The starting design was an antibody Fv directed at the replication protein RepA from Escherichia coli, and it could not be placed on that target with any certainty. Every structure and outcome here was predicted computationally, and binding was never measured.

Target sequence: MDMRVLRLIKRSPMALDIYCWATYRVSYLKRGTIIPWLGLMEQMGSNYSDVRDFRRRFNDGLEKVQRAWPGLDATPTDKGLLIKPGAPQVPRRKKYRTEGY

Starting design: VH: EVQLQESGPSLVKPSQTLSLTCSVTGDSVTKRRWSWIRKFPGNKLEYMGYIDPSGDTYYHPSLKSRISITRDTSKNQHYLQLSSVTTEDTATYYCANYLRGYWGEGTLVTVSA VL: DIVLTQSPATLSVTPGDSVSLSCRASQSVLEDLHWYQQKSHESPRLLIKYADELESGIPSRFSGSGSGTDFTLSINSVETEDFGMYFCQQTNSDPYTFGGGTKLEIK

Backbone model:
């Protein structure tokens, strides 16, 4: 992962939240599913009062995340977020292109 | 390859509704944020609004009472409607995707009596 | 609305010169600042996204820098095909806005 792209995610609170959430959610995903927007707001601990405002900011954040994670198969729809298994066995430590010993 | 093509009338009379179509090939109208931008005489660009994959729309506040952006998934098209036009709406109109580098060729619309 | 002020309005140069174009925002836009080129009778062409990310297919003589309120587009060794209009755009806050443009012209 390019360090400039990682910096973009870290400076966007929504993009960072999406990246962390999707890393966890994809780890146990077996088939494509649609997560309703209100459920997604709850899972992410959002304080938005308007689901349309949440969706709009989520879409902005997702665009940034997918630059760093092109294999993330997630598509916003009118019913919710369609998320599919794209990289089901991706090691979490290497997802940021950081190397642990 | 993604291609965008605007279509619609090149001449519209004041007080009428300007209606434009953006035809999309090579990508899905439901998978991207699709935008309308216009360029006035004098090289001033204005971001008019967009439609998101979720179907939500956002409009520039100065246009909010007159603008509508919609889509048709079966035709893979999205549309701009701008009501109550005046000569100040004379511009080249573009459809584009958000930050993916694809723009239509643009269409000049002249508003004249 | 966030105002983007581009300077200079016109920049006259000889091919081979290196130049810098400025875009200043009325408030912070973080890194959500993008650069476009538009030649006469053409559609805008995306050059740089998110302040410094070069778009695929754009020559490496183009580069971007900046964060917050002050941004720069640099062209190292201007070529004849580079003359035209250059616009910055912010997408940090609604409504999205463009700068007034810089015209790069042959001296």

Residues are numbered sequentially along each chain. Antibody residues are marked VH or VL, and target residues RepA.

## Variant 1

VH Asp56Ser in CDR-H2, together with VL Asp32Thr in CDR-L1, was disfavored by the calculation relative to the start, the first incumbent. Both substitutions traded a negative charge for a small hydroxyl side chain. Neither design had a reliable placement, so contacts could not explain the result.

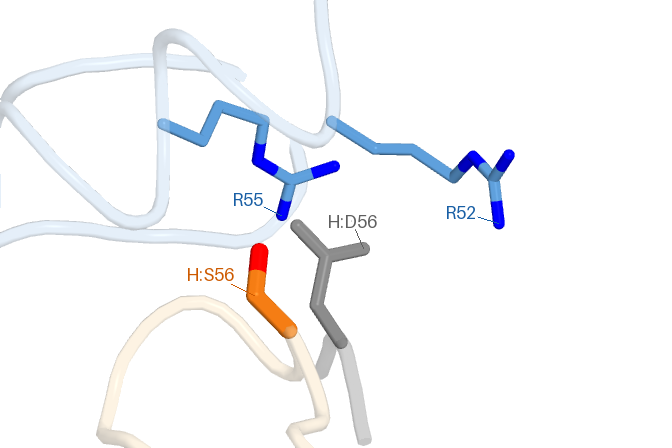
VH Asp56Ser with RepA Arg52 and Arg55; close-ups show the old side chain in gray, the new one in orange and target residues in blue. Dashes in these pictures mark polar contacts in a single prediction; the discussion ignores those that don't recur across predictions.

## Variant 2

At the same positions, VH Asp56Arg with VL Asp32Glu was also disfavored. One reversed a charge and the other lengthened an acidic side chain, and the Fv's position remained uncertain.

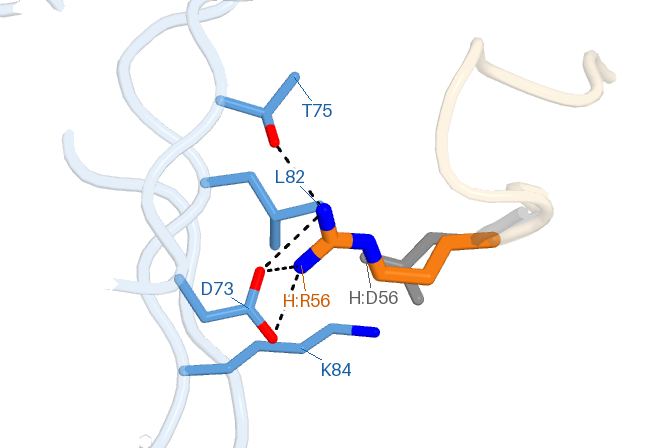
VH Asp56Arg with RepA Asp73, Thr75, Leu82 and Lys84, the old binder superimposed on the new pose.

## Variant 3

VH Pro53Thr was disfavored by the calculation. It replaced a rigid ring in CDR-H2 with a polar, branched side chain, but yielded no dependable interface to interpret.

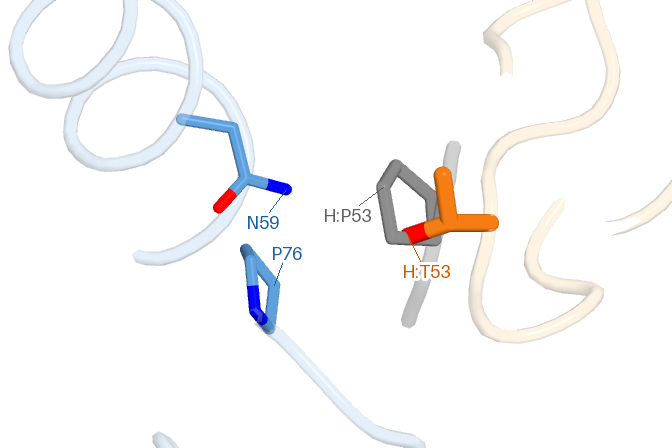
VH Pro53Thr with RepA Asn59 and Pro76.

## Variant 4

VH Tyr58Leu was combined with VL Asp32Lys, and the calculation disfavored the pair. CDR-H2 lost an aromatic ring and a CDR-L1 acid became basic. The binding mode stayed unresolved.

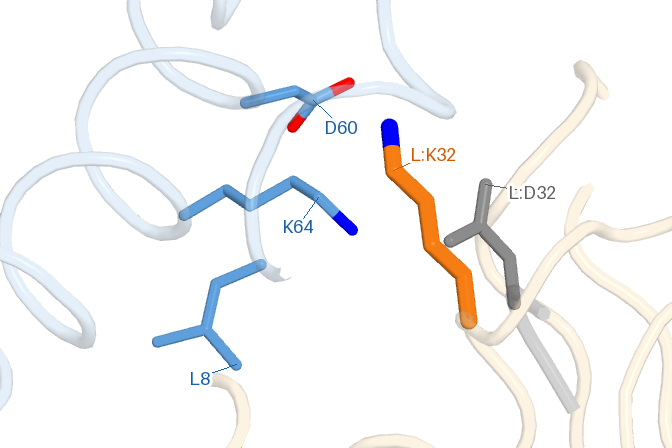
VL Asp32Lys with RepA Leu8, Asp60 and Lys64.

## Variant 5

VH Tyr98Gly with VL Asp52Lys came out disfavored. These removed a large side chain from CDR-H3 and reversed a charge in CDR-L2, again without trustworthy contacts to suggest a cause.

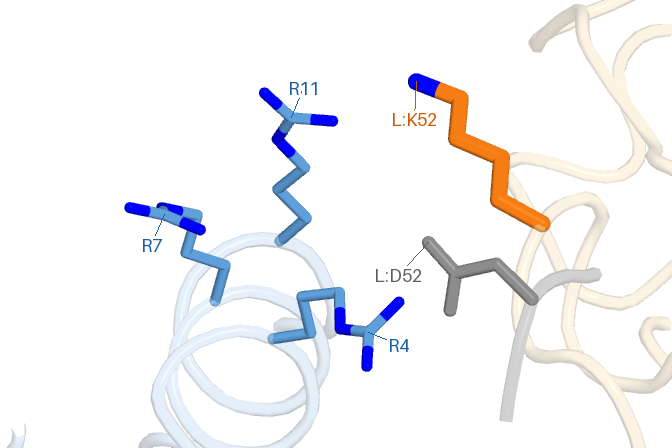
VL Asp52Lys with RepA Arg4, Arg7 and Arg11.

## Variant 6

VH Lys31Thr was disfavored, leaving the start as the incumbent. Removing this positive charge from CDR-H1 did not settle the Fv on RepA.

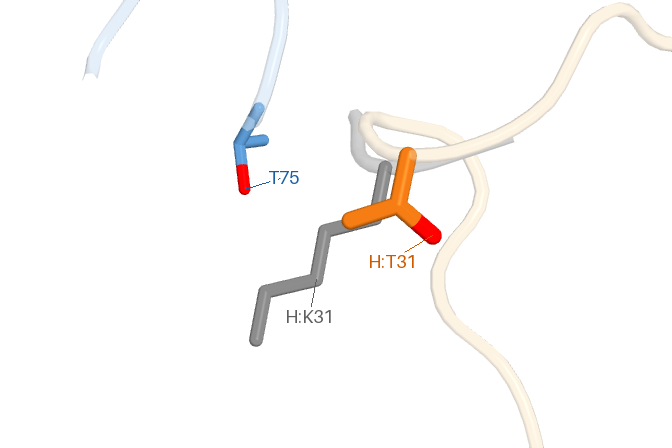
VH Lys31Thr with RepA Thr75.

## Variant 7

VL Lys49Glu in the framework, with VL Glu53Phe in CDR-L2, was favored by the calculation and became the incumbent. The Fv now had an interpretable interface. VL Glu49 formed a salt bridge with RepA Arg67, while VL Phe53 lay against the helical RepA residues Arg4, Val5 and Arg67.

A phenyl ring can cover both a valine and the hydrocarbon stems of arginines, and removing the lysine may have relieved repulsion near RepA Arg67. Because the substitutions came together, neither could take sole credit.

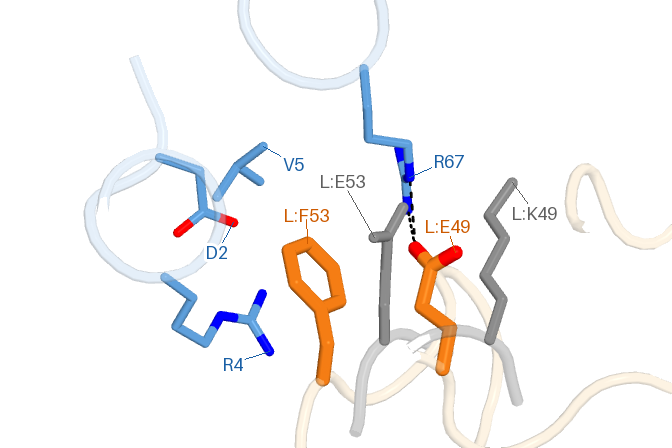
VL Glu53Phe and VL Lys49Glu with RepA Asp2, Arg4, Val5 and Arg67.

## Variant 8

VH Tyr50Trp with VL Tyr50Met was neither favored nor disfavored, and was not kept. In CDR-H2, tryptophan rested against RepA Arg56, which tyrosine had only grazed. In CDR-L2, methionine retained contact with RepA Leu8, lost RepA Lys64 and made a backbone hydrogen bond with RepA Arg11.

Elsewhere, VH Arg33 gained a backbone hydrogen bond with RepA Glu63, but VH Asp52, Ser54 and Thr57 lost contacts with RepA Asn59, Thr77 and Arg52, respectively. Gains and losses may have canceled.

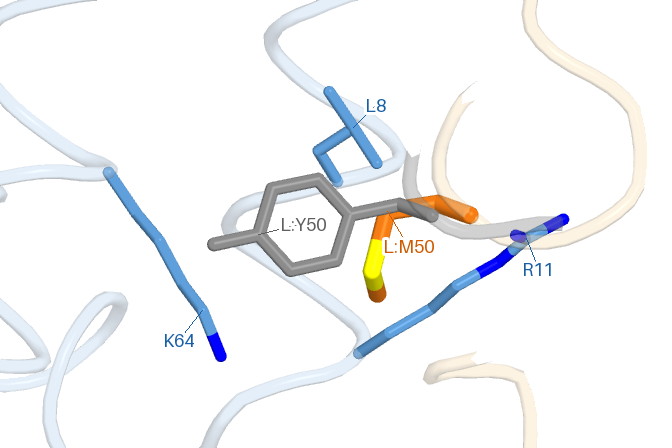
VL Tyr50Met with RepA Leu8, Arg11 and Lys64.

## Variant 9

VH Ser54Asn in CDR-H2 was strongly favored by the calculation and was carried forward. Serine had sat against RepA Pro76 and Thr77, both in a strand. Asparagine kept those contacts, reached RepA Trp37 and hydrogen-bonded to RepA Asn59. Its longer side chain ends in an amide that can both donate and accept hydrogen bonds, which probably let it link the strand to the neighboring helical surface.

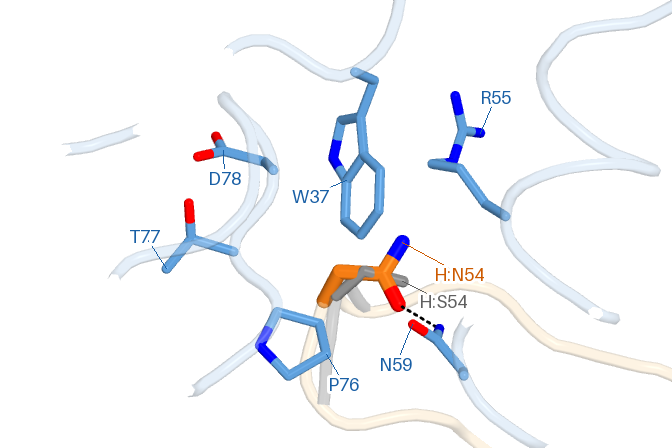
VH Ser54Asn with RepA Trp37, Arg55, Asn59, Pro76, Thr77 and Asp78.

## Variant 10

VL Glu49Tyr was favored, giving a new incumbent. The salt bridge with RepA Arg67 gave way to tyrosine packing against the same residue. VL Tyr50 also gained a hydrogen bond to RepA Glu63, and VL Phe53 reached RepA Arg7, although VH Arg100 came close to the like-charged RepA Arg67.

An acid was therefore not required at this framework position. The ring may have offered the arginine a broader surface and helped seat the adjacent CDR-L2.

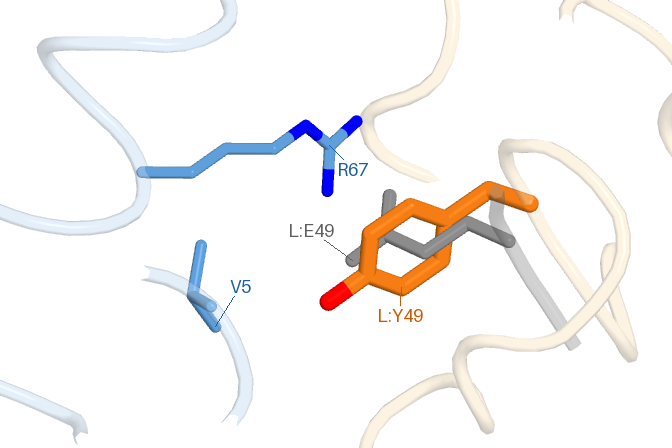
VL Glu49Tyr with RepA Val5 and Arg67.

## Variant 11

VL Tyr49Lys with VL Phe53Glu, which restored the starting VL, was strongly disfavored and was discarded. Lysine lost the contact with RepA Arg67 and found no lasting partner. Glutamate formed a salt bridge with that arginine, but gave up the phenylalanine's packing across RepA Arg4, Val5, Arg7, Leu8 and Arg11.

RepA Arg11 gained a salt bridge with VL Glu31 while losing one with VL Asp52 and its backbone hydrogen bond with VL Tyr50. New charge pairs apparently could not replace the two aromatic rings.

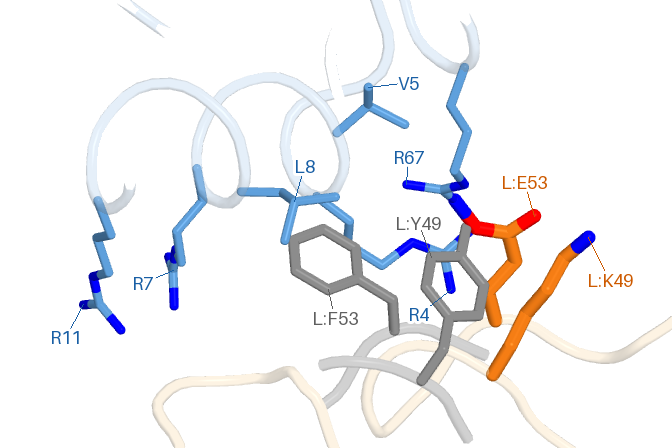
VL Phe53Glu and VL Tyr49Lys with RepA Arg4, Val5, Arg7, Leu8, Arg11 and Arg67.

## Variant 12

VL Thr91Ser in CDR-L3 left the calculation indifferent, and the incumbent stood. Threonine had made no consistent target contact, and serine only brushed RepA Arg56, while VH Tyr50 lost its packing there. The missing methyl group seemed to matter little.

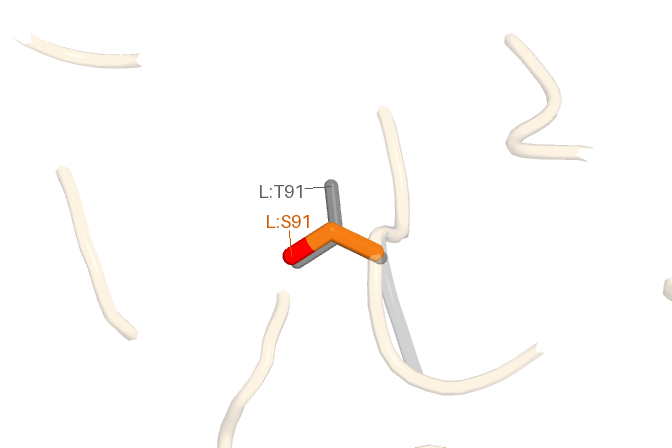
VL Thr91Ser, with no RepA residue near enough to be drawn.

## Variant 13

VH Pro53Ala with VH Arg100Thr came out about level with the incumbent and was not adopted. Alanine touched RepA Pro76 as proline had. In CDR-H3, threonine had no persistent partner, so the arginine's salt bridge with RepA Glu63 and its proximity to RepA Arg67 both disappeared. Lost attraction may have been offset by relieved repulsion.

VH Asn54 also lost RepA Trp37, VH Tyr98 lost RepA Glu63, and VL Asp52 lost its salt bridge with RepA Arg11, without evident net cost.

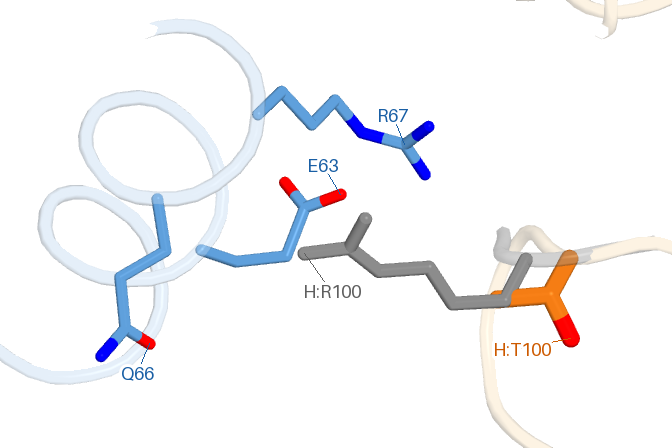
VH Arg100Thr with RepA Glu63, Gln66 and Arg67.

## Variant 14

VH Asn54Asp was disfavored by the calculation, so asparagine stayed. The similarly shaped aspartate kept the contacts with RepA Pro76 and Thr77 and the hydrogen bond to RepA Asn59, and added packing and a salt bridge with RepA Arg55. However, it lost RepA Trp37 and a backbone-to-backbone hydrogen bond with RepA Pro76, and VH Tyr50 came off RepA Arg56.

The new charge may have drawn the loop toward the arginine at the expense of its fit against the strand.

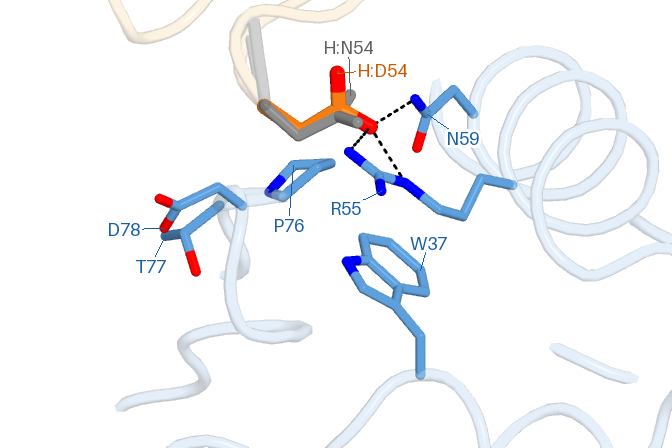
VH Asn54Asp with RepA Trp37, Arg55, Asn59, Pro76, Thr77 and Asp78.

## Variant 15

VH Tyr50Asp with VH Leu99Ala made no appreciable difference, and the incumbent was retained. Aspartate replaced packing against RepA Arg56 with a salt bridge, though VH Arg33 now lay near that same positive charge. In CDR-H3, alanine preserved the backbone hydrogen bond with RepA Arg67 and touched RepA Glu63.

VL Glu55 gained a salt bridge with RepA Arg67 and VL Tyr96 a hydrogen bond to RepA Asp60, while VH Tyr98 and VL Tyr50 lost their contacts with RepA Glu63. The exchange appeared roughly even.

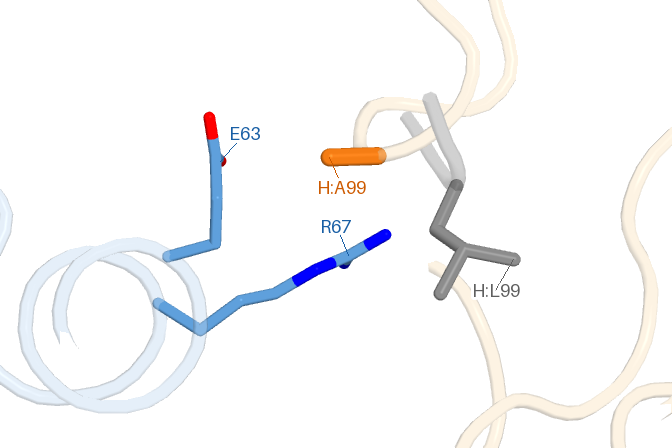
VH Leu99Ala with RepA Glu63 and Arg67.

## The resulting design

Variant 10 was the best overall, carrying VH Ser54Asn, VL Lys49Tyr and VL Glu53Phe. The calculation strongly favored it over the start, and its interface was predicted with confidence.

Final design: VH: EVQLQESGPSLVKPSQTLSLTCSVTGDSVTKRRWSWIRKFPGNKLEYMGYIDPNGDTYYHPSLKSRISITRDTSKNQHYLQLSSVTTEDTATYYCANYLRGYWGEGTLVTVSA VL: DIVLTQSPATLSVTPGDSVSLSCRASQSVLEDLHWYQQKSHESPRLLIYYADFLESGIPSRFSGSGSGTDFTLSINSVETEDFGMYFCQQTNSDPYTFGGGTKLEIK

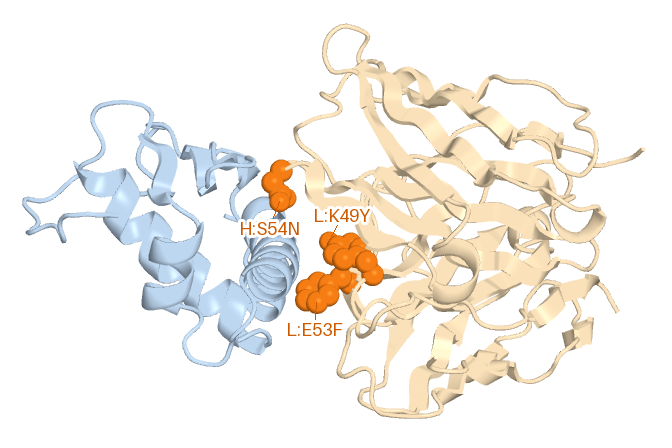
The whole final complex, with RepA in pale blue, the Fv in pale orange and side chains that differ from the start as orange spheres.

## What RepA wanted from a binder

The predictions favored a neutral amide at VH 54, fitted among RepA Trp37, Asn59, Pro76 and Thr77. They also favored aromatic rings at VL 49, against RepA Arg67, and VL 53, along the helix from RepA Arg4 to Arg11, although VL 53 was never changed alone. Beside them, VL Tyr50 covered RepA Leu8 and Lys64.

Salt bridges accompanied this packing: VH Asp56 with RepA Arg55, VL Asp32 with RepA Lys64, VL Asp52 with RepA Arg7 and Arg11, VL Asp94 with RepA Arg56 and Arg57, and VH Arg33 with RepA Asp60. Keeping them looked prudent, though none of these antibody residues was tested in isolation.

The predictions argued against serine or aspartate at VH 54, and against lysine at VL 49 combined with glutamate at VL 53. Although this surface was rich in arginine, at both VH 54 and VL 49 a well-fitting neutral side chain was favored over an acid that formed a salt bridge.